Designing a nanobody against a PadR family regulator

An arginine sits on one of the helices that form the binding site on this target, a PadR family transcriptional regulator from Halobacteria. All structures and outcomes here are computed, and none is measured.

Target sequence: MAQADMTPRQTAPELTAFQRDLLFVIASVGPAKGTTVKGTLEDYYEGEINHGRLYPNLDTLVDSGLITKGQRDKRTNEYDLTARGESVLANRRAWESERLEGVSA

Starting nanobody: QVQLVESGGGLVQAGGTLKLSCAASGSFSGILGMAWYRQAPGKQRELVASIFMDRIIYYADSVKGRFTISKDNAENTLYLRMNSLKPEDTAVYYCKASGFRGGTFERYWGQGTQVTVSS

Numbering is sequential along each chain, with no antibody scheme. Each trial makes replacements in the template, the best design so far, and is compared with it.

Trial 1. The binder's CDR3 rests Phe100 against target Phe24, Leu89, Ala90 and Arg93, and Phe105 against target Ala27, Leu81 and Glu86. What does F100I/F105Y do?

Prediction: The variant ranks far lower, with no reliable binding pose. Isoleucine may cover less of the hydrophobic patch than a ring does, but the two replacements cannot be separated here.

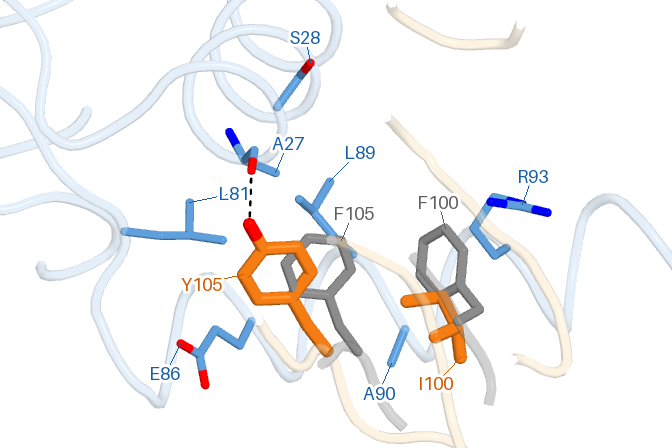
F100I/F105Y near target Ala27, Leu89 and Arg93, with old side chains gray, new ones orange and target residues blue. Each close-up shows one of several predicted models, with close polar atoms joined by dashes; the text goes by what most predictions agree on, which may be fewer bonds.

Trial 2. Binder Ser98, in CDR3, only grazes target Ala27 and Ser28. How does S98R fare?

Prediction: Predicted affinity decreases sharply, and the complex becomes uncertain. The long, charged side chain probably lacks room against the target helix.

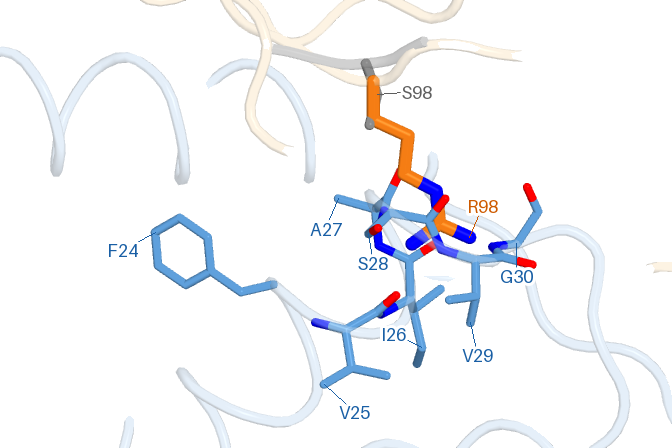
S98R, overlaid on the template's pose, near target Ala27 and Ser28.

Trial 3. What if the same serine and both CDR3 phenylalanines change together, as S98N/F100Y/F105Y?

Prediction: This ranks far lower, without a dependable pose. Each replacement adds bulk and a polar group, and any of them could be responsible.

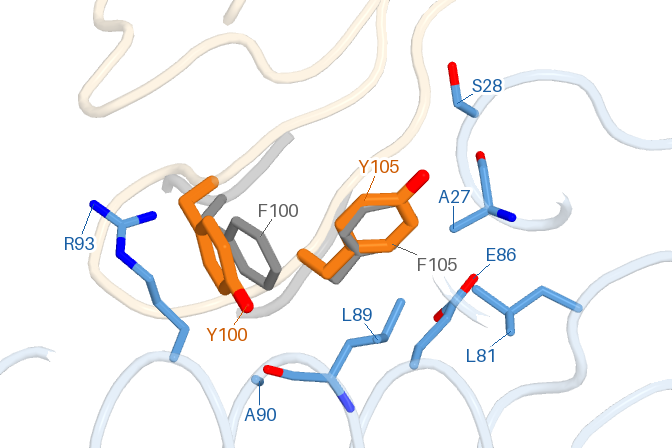
F100Y and F105Y, overlaid on the template's pose, near target Ala27, Leu81 and Arg93.

Trial 4. In the binder's CDR2, Tyr58 lies against target Thr36 and Gly39. What follows from Y58Q?

Prediction: Predicted affinity increases, and Y58Q enters the template. Gln58 hydrogen-bonds to the backbone of target Gly39 and packs against Gly39 and Thr40. A flexible amide seems to suit the backbone that glycine leaves exposed. Binder Tyr37 also gains a hydrogen bond to the backbone of target Pro31.

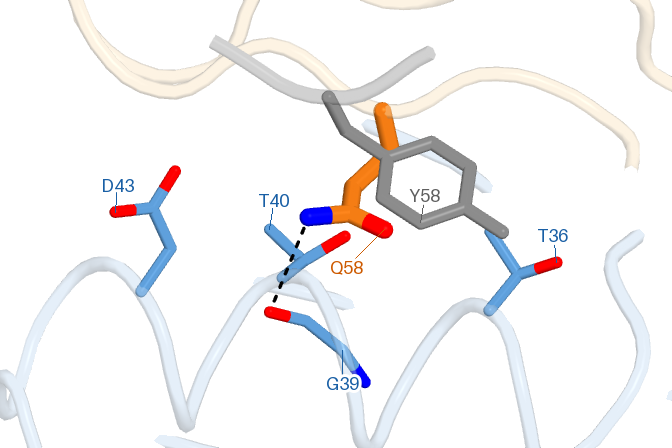
Y58Q beside target Thr36, Gly39 and Thr40.

Trial 5. Binder Ser98 now hydrogen-bonds to the backbone of target Ala27, while binder Phe100 keeps its patch. Where does S98Y/F100L rank?

Prediction: It ranks far lower, and no trustworthy pose emerges. Crowding at 98, loss of the ring at 100, or both could explain it.

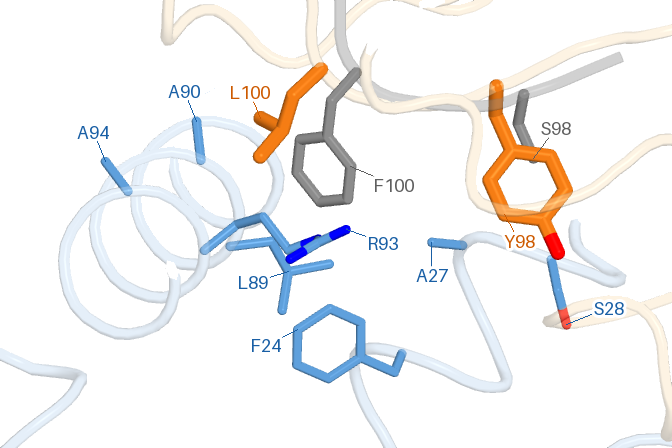
S98Y/F100L near target Phe24, Ala27 and Arg93.

Trial 6. Binder Phe52, in CDR2, contacts target Phe24, Val25, Ser28 and Thr40. What is the effect of F52D?

Prediction: There is a large decrease in predicted affinity, with no convincing pose. Aspartate likely gives up the ring's packing and puts an unpaired charge on a largely nonpolar surface.

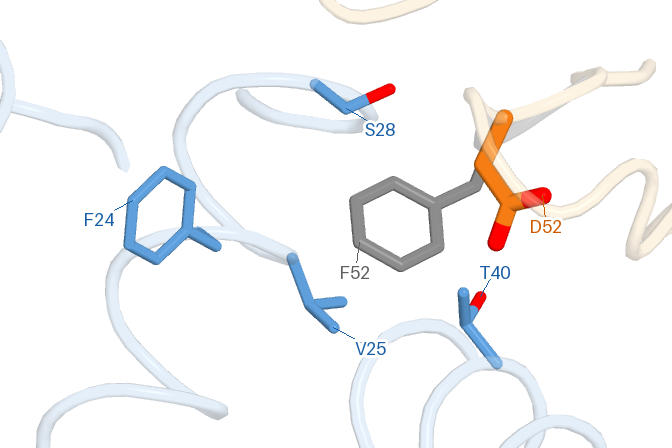
F52D, overlaid on the template's pose, near target Phe24, Val25 and Thr40.

Trial 7. Binder Ile56 touches target Thr40, Asp43 and Tyr44, and binder Phe105 now reaches target Leu89 as well. What comes of I56N/F105N?

Prediction: The design ranks far lower and cannot be placed confidently. Polar amides presumably make poor substitutes for two hydrophobic contacts, though their shares are unknown.

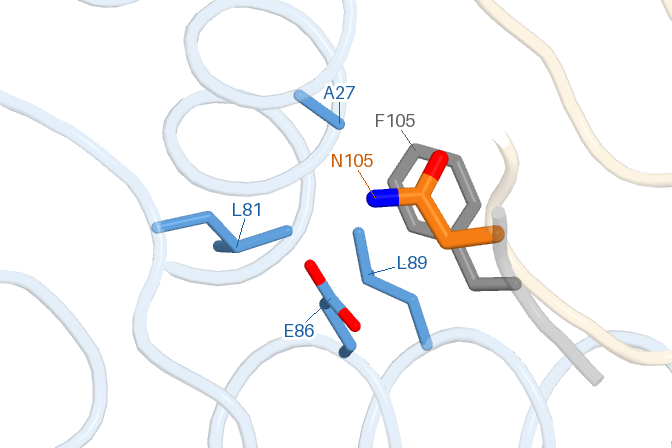
F105N near target Ala27, Leu81 and Leu89.

Trial 8. In CDR2, binder Ser50 brushes target Val29, and binder Met53 lies on target Tyr44. How does S50D/M53F compare?

Prediction: Predicted affinity decreases steeply, leaving the pose in doubt. A charge beside the valine may be costly, and the rigid ring may also fit poorly.

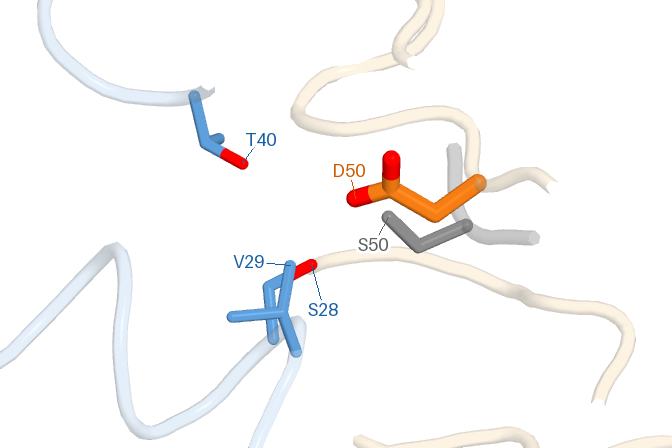
S50D near target Ser28, Val29 and Thr40.

Trial 9. Binder Arg107 forms salt bridges with target Asp80 and Glu86 and a hydrogen bond to the Leu81 backbone. What happens when it changes along with Ser50 and Phe105, in S50R/F105V/R107K?

Prediction: No credible pose results, and the variant ranks far lower. Bulk at 50, reduced packing at 105 and lysine's fewer hydrogen-bond donors are all possible causes.

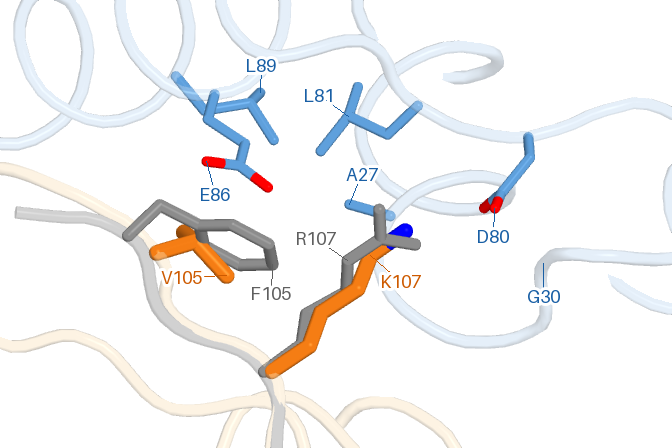
F105V and R107K, overlaid on the template's pose, near target Asp80, Leu81 and Glu86.

Trial 10. Binder Ser98 and Phe105 both contact target Ala27, by a hydrogen bond and by packing respectively. What does S98A/F105Y bring?

Prediction: This ranks higher, and both replacements join the template. Ala98 makes only light contact, while Tyr105 hydrogen-bonds to the backbone of target Ala27 and still packs against Ala27, Leu81 and Glu86. Binder Leu32 gains a backbone hydrogen bond to target Ser28, though binder Arg107 loses its bonds to Leu81 and Glu86. Neither replacement earns sole credit, but tolerance of Tyr105 suggests that trials 1 and 3 suffered from their other changes.

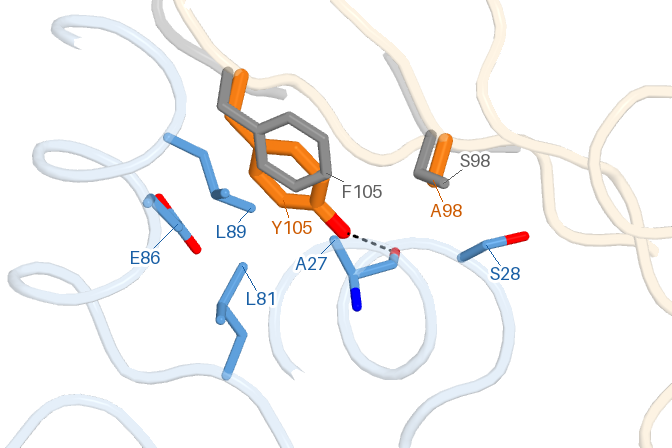
S98A/F105Y near target Ala27, Leu81 and Glu86.

Trial 11. Binder Gly30, in CDR1, is just within reach of target Arg93. What does G30D change?

Prediction: Predicted affinity is essentially unchanged, and the template stays. Asp30 forms a salt bridge with target Arg93, but binder Ser29 loses its backbone hydrogen bond to that arginine, so the effects may cancel.

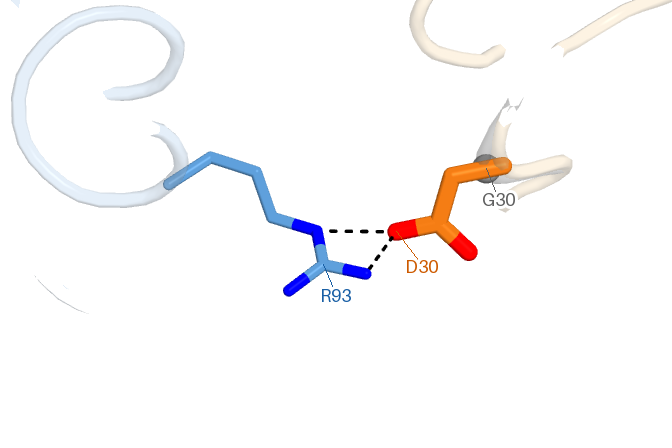
G30D beside target Arg93.

Trial 12. Binder Ser29, Gly30 and Phe100 all meet target Arg93. How does S29D/G30D/F100L turn out?

Prediction: It ranks lower. Asp30 makes the salt bridge, Asp29 has no stable contact, and Leu100 keeps target Ala90 and Arg93 but loses Phe24 and Leu89. That lost packing is a plausible cause, though it is not isolated.

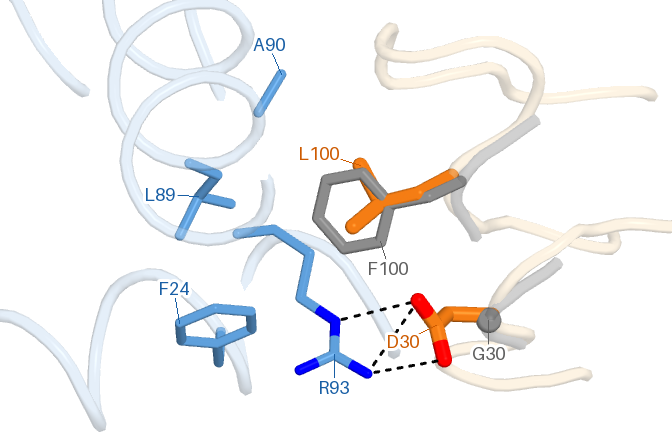
G30D and F100L near target Phe24, Leu89 and Arg93.

Trial 13. Binder Ser50 now packs against target Val29, Lys96 hydrogen-bonds to the backbone of target Ser28 and Gly30, and Arg107 pairs with target Asp80. What results from S50G/K96Y/R107K?

Prediction: Predicted affinity decreases. Lys107 keeps the salt bridge, and Tyr96 keeps the hydrogen bonds while adding contacts with target Ala27, Val29 and Gly30. However, Gly50 loses its contact, and binder Tyr37 loses a hydrogen bond to target Gly30 and packing on Pro31. The new ring may disturb its neighbors, but the contacts do not settle the cause.

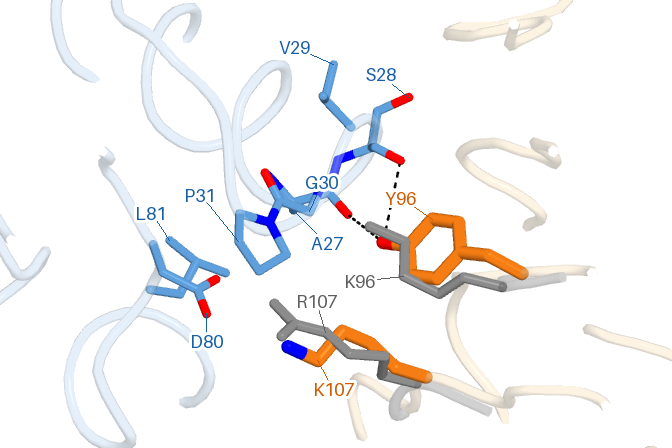
K96Y and R107K near target Ser28, Gly30 and Asp80.

Trial 14. Binder Met53 touches only target Tyr44. Where does M53W land?

Prediction: The variant ranks lower. Trp53 still lies on Tyr44, and binder Glu46 loses contact with target Arg72. The contacts explain little, although the extra bulk finds no new partner.

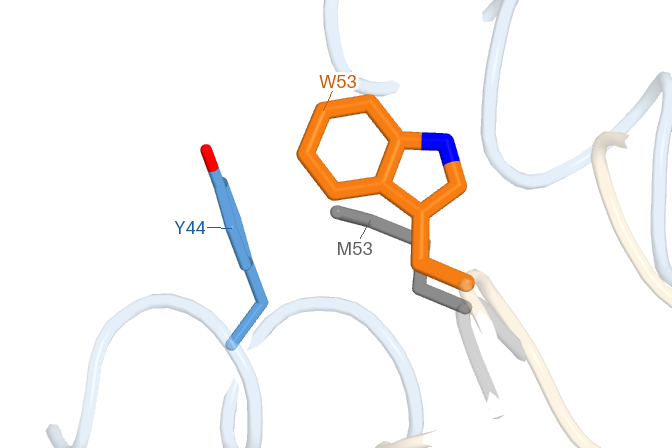
M53W beside target Tyr44.

Trial 15. Binder Tyr105 hydrogen-bonds to target Ala27 and packs against Ala27, Leu81 and Glu86. What about Y105K?

Prediction: Predicted affinity decreases greatly, and the pose is unreliable. Despite the nearby glutamate, this spot appears to need a ring more than a positive charge.

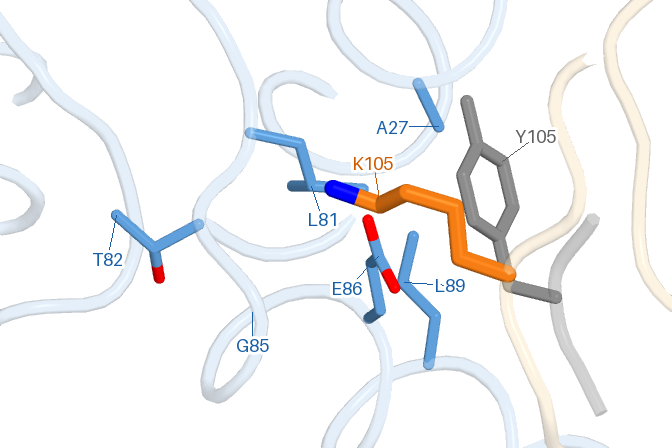
Y105K, overlaid on the template's pose, near target Ala27, Leu81 and Glu86.

Trial 16. Binder Phe100 still spans target Phe24, Leu89, Ala90 and Arg93. How does F100Q perform?

Prediction: It ranks far lower. Gln100 hydrogen-bonds to and packs against target Arg93 but leaves the other three residues. The polar bond apparently cannot repay the lost hydrophobic contact.

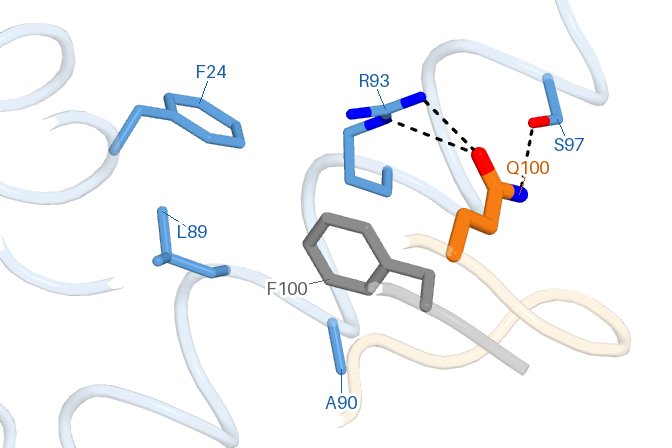
F100Q near target Phe24, Leu89 and Arg93.

Trial 17. Binder Ser29 and Gly30 face target Arg93, and binder Met53 rests on target Tyr44. What does S29D/G30D/M53L give?

Prediction: Predicted affinity increases, and all three replacements are kept. Asp30 forms the salt bridge with target Arg93, Asp29 grazes that arginine, and Leu53 packs against target Tyr44. Since G30D alone was neutral, the gain may come from leucine's compact fit, the added negative charge, or the combination.

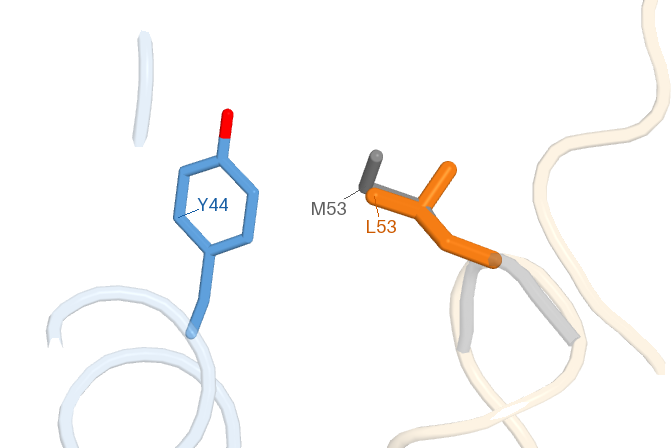
M53L beside target Tyr44.

This design is the best overall. It carries S29D/G30D/M53L/Y58Q/S98A/F105Y, ranks far higher than the start in predicted affinity, and has a confidently modelled interface.

Final nanobody: QVQLVESGGGLVQAGGTLKLSCAASGSFDDILGMAWYRQAPGKQRELVASIFLDRIIQYADSVKGRFTISKDNAENTLYLRMNSLKPEDTAVYYCKAAGFRGGTYERYWGQGTQVTVSS

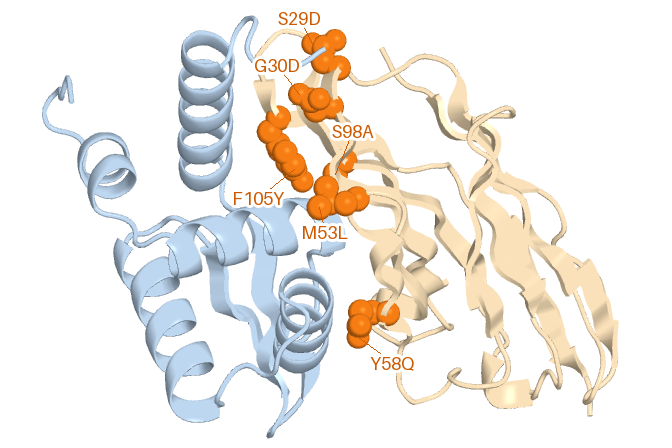
The final complex, with the target pale blue, the binder pale orange and side chains that differ from the start as orange spheres.

The predictions favor three aromatic anchors on the binder: Phe52 against target Phe24 and Val25, Phe100 across target Phe24, Leu89, Ala90 and Arg93, and tyrosine or phenylalanine at 105 against target Ala27 and Leu81. Around them, they favor small residues at binder positions 50 and 98, aliphatic ones at 53 and 56 against target Tyr44, and glutamine at 58 for the backbone of target Gly39.

The favored design also retains binder Tyr37 and Lys96, which hydrogen-bond to the target backbone from Ser28 to Pro31. Its salt bridges join binder Asp30 to target Arg93 and binder Arg107 to target Asp80, though the first brings no predicted gain alone. The predictions disfavor trading an anchor ring for a polar or charged side chain, and adding bulk at 98 or 53. The evidence at 50, 56, 96 and 107 is weaker, because those positions change only in combination.